A nanobody against a halobacterial output domain from Natronoarchaeum

The starting design was a 119-residue nanobody that sat with its CDR3 alongside a strand of its target, a halobacterial output domain-containing protein from Natronoarchaeum. All structures and binding changes described here were computed, and none was measured.

Target sequence: MTGTTHGGHDRQQRIKREWDETTPPSTALVRAVANARGVEPTDLRPLYEVVDAEALDSLVRERDVTMTVEYHDFLATIHGDGRIELVDCEDES

Starting nanobody: QVQLAETGGGLVQPGGARTLSCAASESIFAFSAIGWYRQAPGKPRELVAEIGANGRISYGDSLKGRFTISRDNAANTVNLQMNNLAPEDTALYYCNARSGFRRVSVHYWGQGTQVTVSS

Predicted complex (target, then binder):
Amino acid sequence: MTGTTHGGHDRQQRIKREWDETTPPSTALVRAVANARGVEPTDLRPLYEVVDAEALDSLVRERDVTMTVEYHDFLATIHGDGRIELVDCEDES
Amino acid sequence: QVQLAETGGGLVQPGGARTLSCAASESIFAFSAIGWYRQAPGKPRELVAEIGANGRISYGDSLKGRFTISRDNAANTVNLQMNNLAPEDTALYYCNARSGFRRVSVHYWGQGTQVTVSS
Repeated sequence: MTGTTHGGHDRQQRIKREWDETTPPSTALVRAVANARGVEPTDLRPLYEVVDAEALDSLVRERDVTMTVEYHDFLATIHGDGRIELVDCEDES
Repeated sequence: QVQLAETGGGLVQPGGARTLSCAASESIFAFSAIGWYRQAPGKPRELVAEIGANGRISYGDSLKGRFTISRDNAANTVNLQMNNLAPEDTALYYCNARSGFRRVSVHYWGQGTQVTVSS
């Protein structure tokens, strides 16, 4: 028995993480996704298959920029003020 | 450096009208969807209206019919005409430029312009 299922389904969870001077956006993103999936960063598809890490790290540091990245079934929002938010990326028709 | 400049905020009486204008650099204007978001204190930022470079328009769910967005290609501006304003429209209005590439979107934000509706 894999566990109890109720009438409610899993809702998207908003996971909050941070990046800073010692943990750039690209590194923080990979770590956040690895943590959310319960794996090590090295177990993920390489980030460069989705986005240029150098471009991500430089663009989001601009004060008034927000980036969104779809990575490992998460939609990540990376803010210039150091916030990273993850939500499940669900298919919709 | 990419910059968006909002103008047109201020105090407005209930039932009044106001036009916000967002000036964008030429490259942003040519390749981005440009629009307006607003944020009232204690509330999340929400889409008001957005217009793509191809002219496709999207409005926030509760704002359709009172607000009109348009592009002025000669001036490189996007304008939001707001009619029949009510106190619940009081917010900081941000210009936003959005570009997408594959699984990535980049949002550029203006500093915001305050619209306050009160008698």

Numbering runs sequentially along each chain, with no antibody scheme. Binder residues R103, S105 and H107 in CDR3, and W109 in the framework, made main-chain hydrogen bonds to target E70, T68, T66 and D64 respectively, the pattern of an antiparallel strand pair. In between, binder V104 lay against target V51 and V69, V106 against target M67, and Y108 against target V65.

Step 1. R102→K + S105→P + Y108→W seemed to hurt predicted binding badly. Binder R102 had no steady contact, S105 was paired with target T68, and Y108 touched target V65. The variant could not be placed reliably. Proline lacks the amide hydrogen used in strand pairing, which makes it the natural suspect, but none of the three substitutions was tested separately.

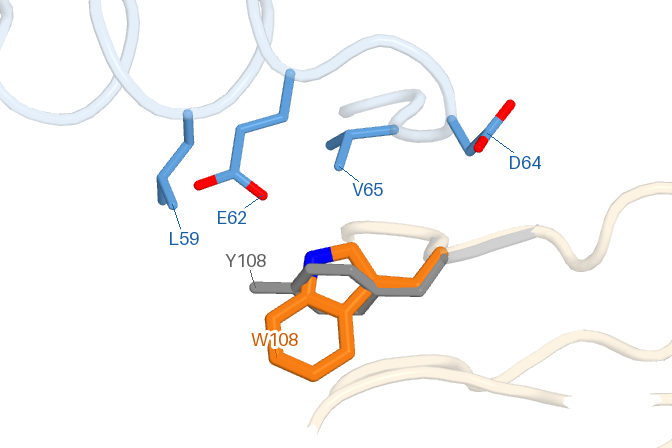
Y108→W laid onto the earlier pose, with the old side chain gray, the new one orange, and target L59, E62, D64 and V65 blue. Throughout, dashed lines are the polar contacts of just the one model drawn; some don't hold up in repeat predictions, and the text doesn't count them.

Step 2. The R103→K + V104→A + S105→N variant was expected to bind far less tightly than the running best. Binder R103 had formed a salt bridge with target E70, and V104 had covered target V51 and V69. No dependable pose remained. Alanine may have left that hydrophobic patch underfilled, though the other substitutions could share the blame.

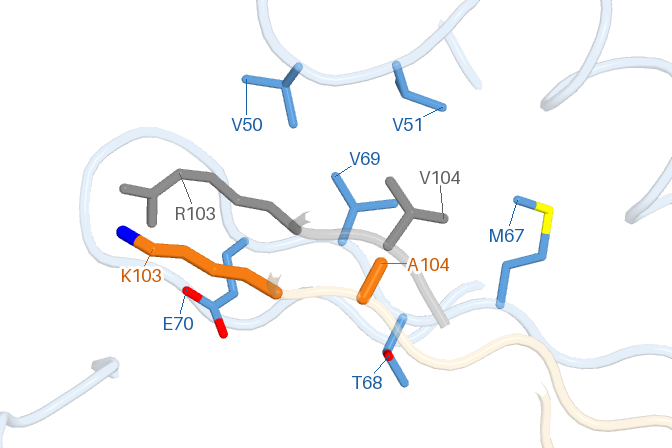
R103→K + V104→A laid onto the earlier pose, beside target V50, V51 and M67 through E70.

Step 3. According to the prediction, S105→F bound about as well as the running best, and the serine stayed. Phenylalanine kept the main-chain bond to target T68 and gained nothing with its ring, while binder W109 lost its packing against target D64. There was apparently room for a large side chain, but no reward.

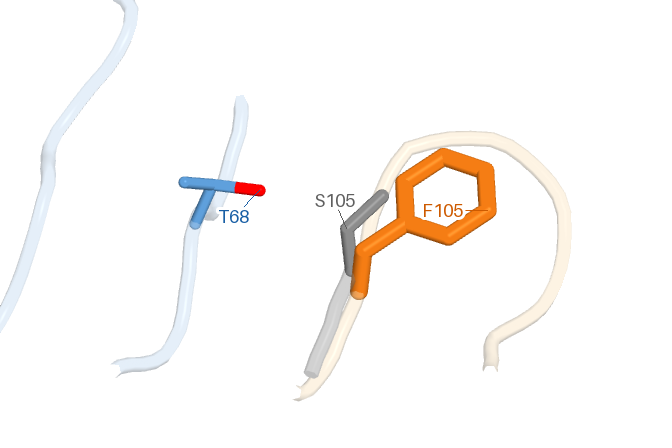
S105→F beside target T68.

Step 4. R103→K + V106→A + H107→G was computed to reduce affinity sharply. The original side chains had met target E70, M67 and T66 respectively, and their replacements gave no convincing complex. Trimming two neighbours plausibly removed packing and loosened the strand, but the individual costs could not be separated.

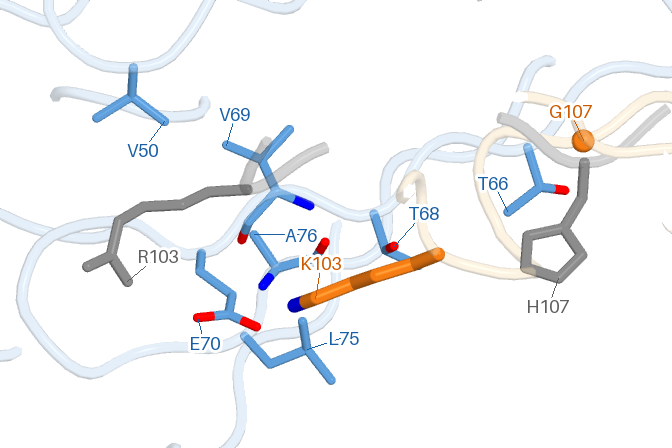
R103→K + H107→G laid onto the earlier pose, near target residues including V50, T66, T68 and E70.

Step 5. When H107→L was introduced, modelled binding was greatly weakened. Histidine had both paired with and rested against target T66, whereas the leucine variant had no settled position. A branched aliphatic group seemed a poor replacement for a flat, partly polar ring over this threonine.

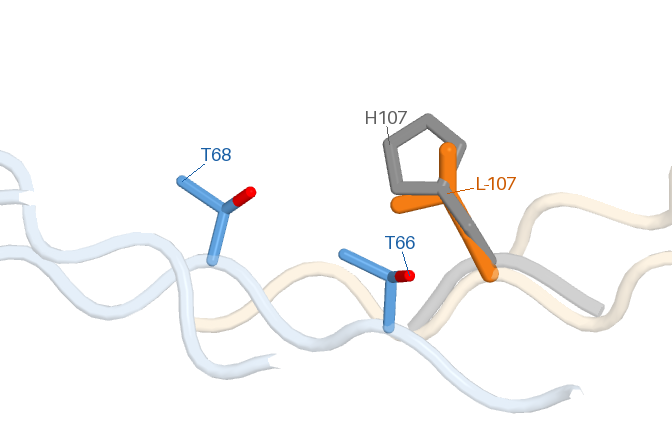
H107→L beside target T66 and T68.

Step 6. With H107→R applied, predicted binding was much reduced, and the nanobody could not be positioned with confidence. Arginine offers hydrogen-bond donors, but on a long, flexible, charged side chain. Together with the leucine result, this suggested that the ring itself mattered against target T66.

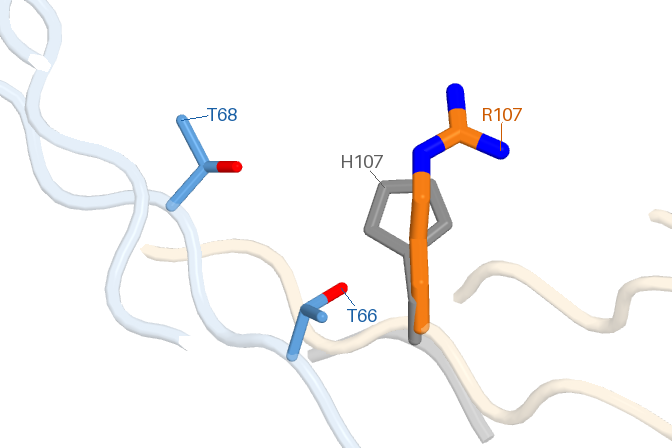
H107→R beside target T66 and T68.

Step 7. S105→G appeared to harm modelled binding severely. Serine's only steady contact had been the main-chain bond to target T68, which glycine could in principle make too, yet no reliable pose emerged. Glycine's flexibility may have made the extended conformation harder to hold.

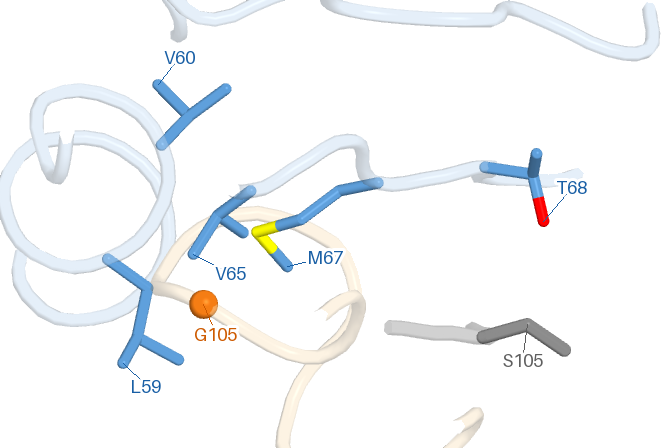
S105→G laid onto the earlier pose, with target L59, V60, V65, M67 and T68.

Step 8. The R103→H + S105→L + V106→I variant was predicted to bind less tightly than the running best. The main-chain bonds to target E70 and T68 survived. Binder H103 now touched target V50, and I106 reached target L59 as well as M67, but arginine's salt bridge and packing with target E70 were gone. That loss, or the leucine, may have outweighed the new contacts.

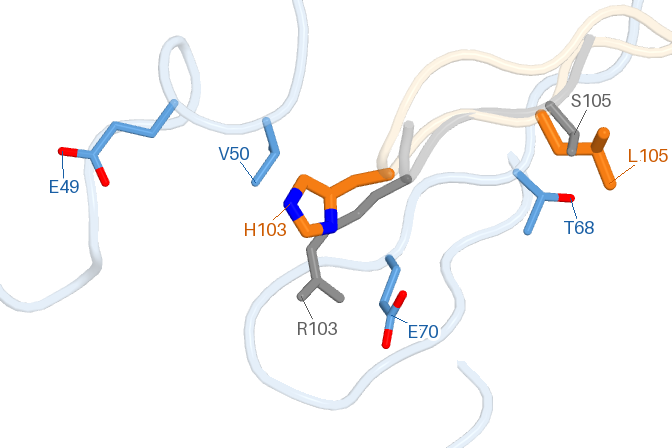
R103→H + S105→L with target E49, V50, T68 and E70.

Step 9. By the prediction, S105→Y bound worse than the running best. Like serine and phenylalanine, tyrosine held target T68 through the main chain alone. The contacts did not explain why it carried a cost when phenylalanine had not.

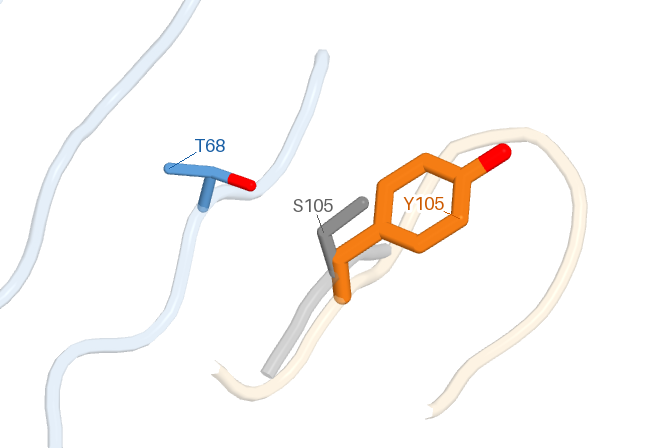
S105→Y beside target T68.

Step 10. F29→L + R103→Y + H107→W was computed to enhance affinity and became the running best. Binder Y103 gave up the salt bridge but kept the pairing and packing with target E70, and added target V50. W107 stayed paired with target T66 and spread across both T66 and T68, consistent with a larger ring covering more of the strand. Binder position 29, in CDR1, had no steady contact before or after. All three were carried forward, and none could be credited individually.

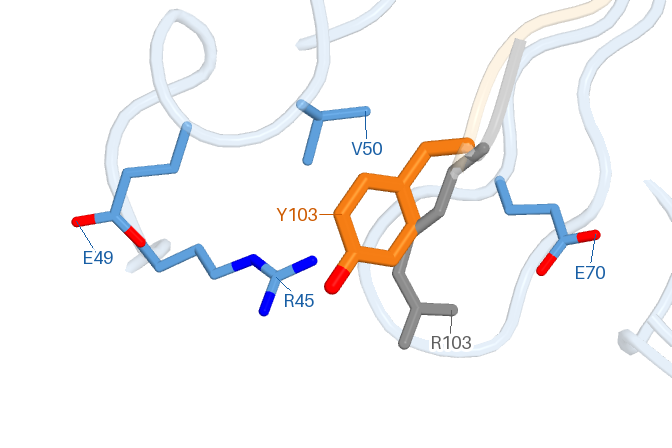
R103→Y with target R45, E49, V50 and E70.

Step 11. When V104→D was introduced into the new running best, predicted binding fell steeply. Valine had nestled against target V51 and V69, and with aspartate there was no trustworthy pose. The likely cause was the price of stripping water from a carboxylate to set it against hydrophobic side chains.

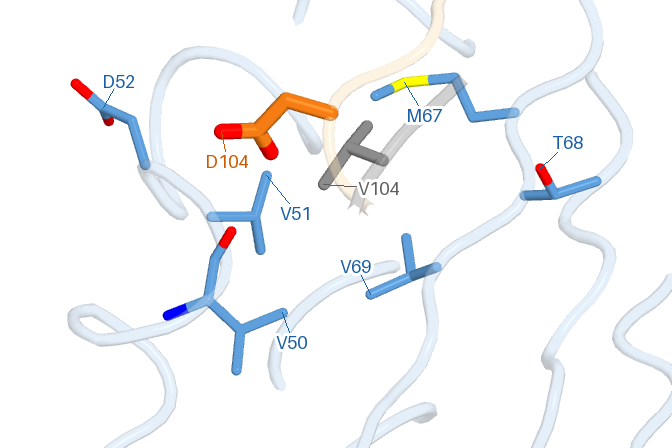
V104→D laid onto the earlier pose, near target V50 through D52 and M67 through V69.

Step 12. With W107→K applied, binding was expected to be far weaker. The indole had lain across target T66 and T68, while the lysine variant found no clear placement. As with arginine earlier, a flexible cation seemed unable to stand in for a ring.

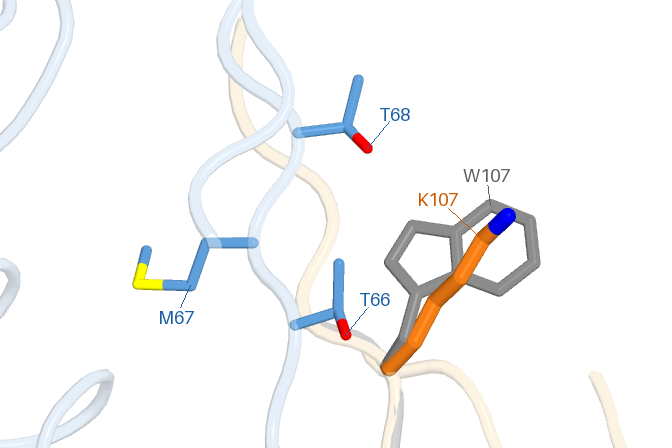
W107→K beside target T66, M67 and T68.

Step 13. G100→S seemed to help predicted binding and was carried forward. Neither residue at this CDR3 position touched the target steadily, so the contacts offered no explanation. Serine allows fewer backbone conformations than glycine and may have steadied the loop leading into the paired strand.

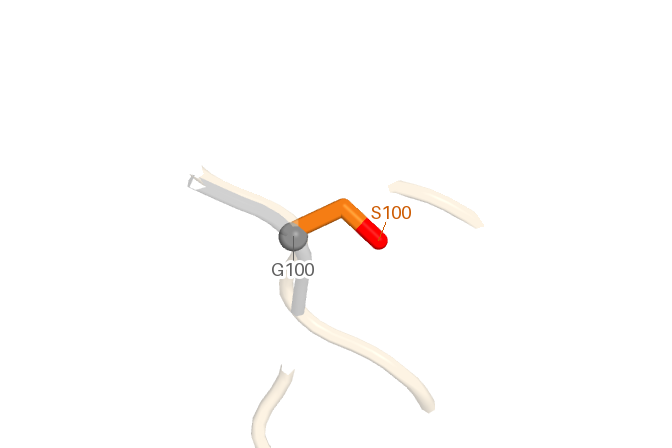
G100→S, with no target residue close enough to be drawn.

Step 14. Taken alone, S105→N was modelled as binding less tightly than the running best. Asparagine kept the main-chain bond to target T68 and even added another hydrogen bond to that residue. The contacts therefore did not account for the loss, although asparagine's low preference for strands may have contributed.

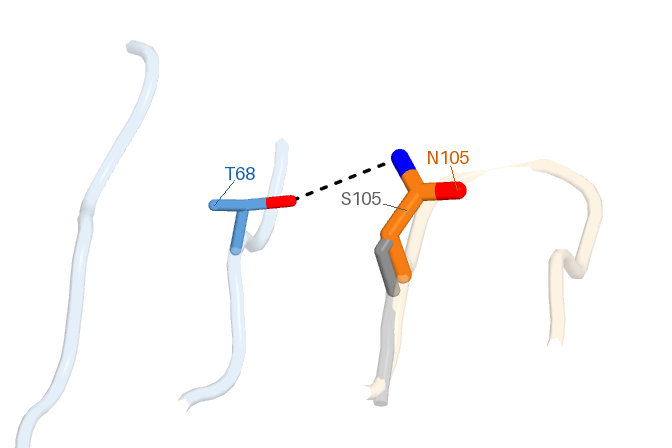
S105→N beside target T68, with the old binder laid onto the new pose.

Step 15. According to the prediction, V104→F bound better than the running best, which it replaced. Phenylalanine retained valine's contacts with target V51 and V69 and extended to target M67. The larger nonpolar side chain probably filled a patch that valine had only partly covered.

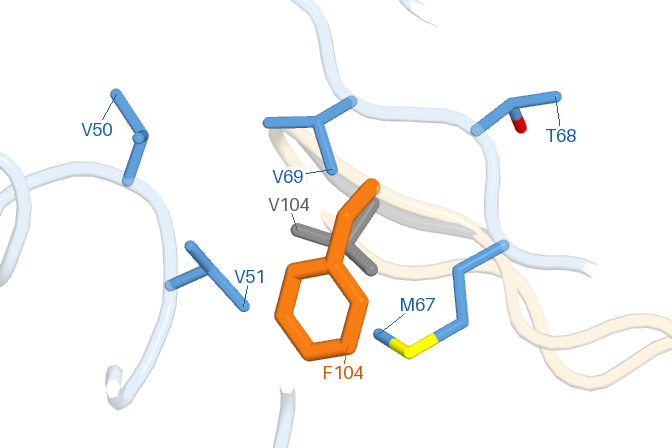
V104→F with target V50, V51, M67, T68 and V69.

Step 16. S105→K was computed to be strongly affinity-reducing. Lysine preserved the main-chain bond to target T68, but two nearby hydrogen bonds disappeared, from binder W107 to target T68 and from binder W109 to target T66. The long, charged side chain may have disturbed how the tryptophans sat along the strand.

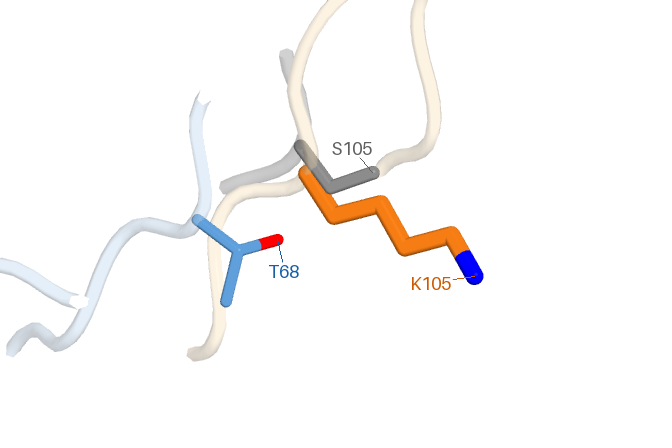
S105→K beside target T68.

Step 17. When F104→N was introduced, modelled binding was greatly weakened. The nanobody shifted to a different pose, in which asparagine touched target V50 and hydrogen-bonded to its backbone, while phenylalanine's contacts with target V51, M67 and V69 were lost. As with aspartate, a polar group appeared ill suited to that patch.

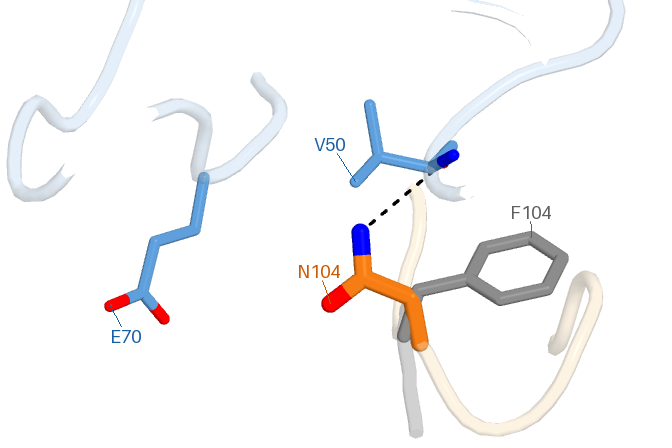
F104→N with target V50 and E70, the old binder laid onto the new pose.

The best design overall came from step 15 and carried F29→L + G100→S + R103→Y + V104→F + H107→W. It was predicted to bind far better than the start, with a confidently modelled interface that preserved the original strand pairing.

Final nanobody: QVQLAETGGGLVQPGGARTLSCAASESILAFSAIGWYRQAPGKPRELVAEIGANGRISYGDSLKGRFTISRDNAANTVNLQMNNLAPEDTALYYCNARSSFRYFSVWYWGQGTQVTVSS

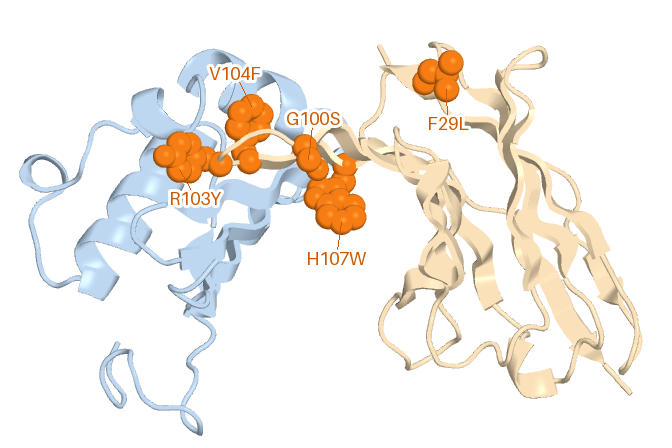
The final complex, with the target pale blue, the binder pale orange, and side chains that differ from the start as orange spheres.

For this target, the predictions favored an extended CDR3, with binder positions 103, 105, 107 and 109 pairing through the main chain with target E70, T68, T66 and D64. Binder position 104 did best with a large hydrophobic side chain, phenylalanine, over target V51, M67 and V69. Position 107 appeared to need an aromatic ring over target T66, either histidine or tryptophan, and in the final design the tryptophan also reached target M67 and T68. Tyrosine at binder 103 lay against target V50, showing that a favored design could do without the salt bridge, though it was never tested alone. Binder V106, Y108 and W109 remained against target M67, V65 and D64. Serine was preferred to glycine at binder 100, and nothing tried at 105 improved on serine.

The predictions argued against aspartate or asparagine at binder 104, against leucine or a flexible cation at 107, and against glycine, lysine, asparagine, tyrosine and probably proline at 105. They favored keeping the paired strand intact and covering more of the nonpolar target surface beside it.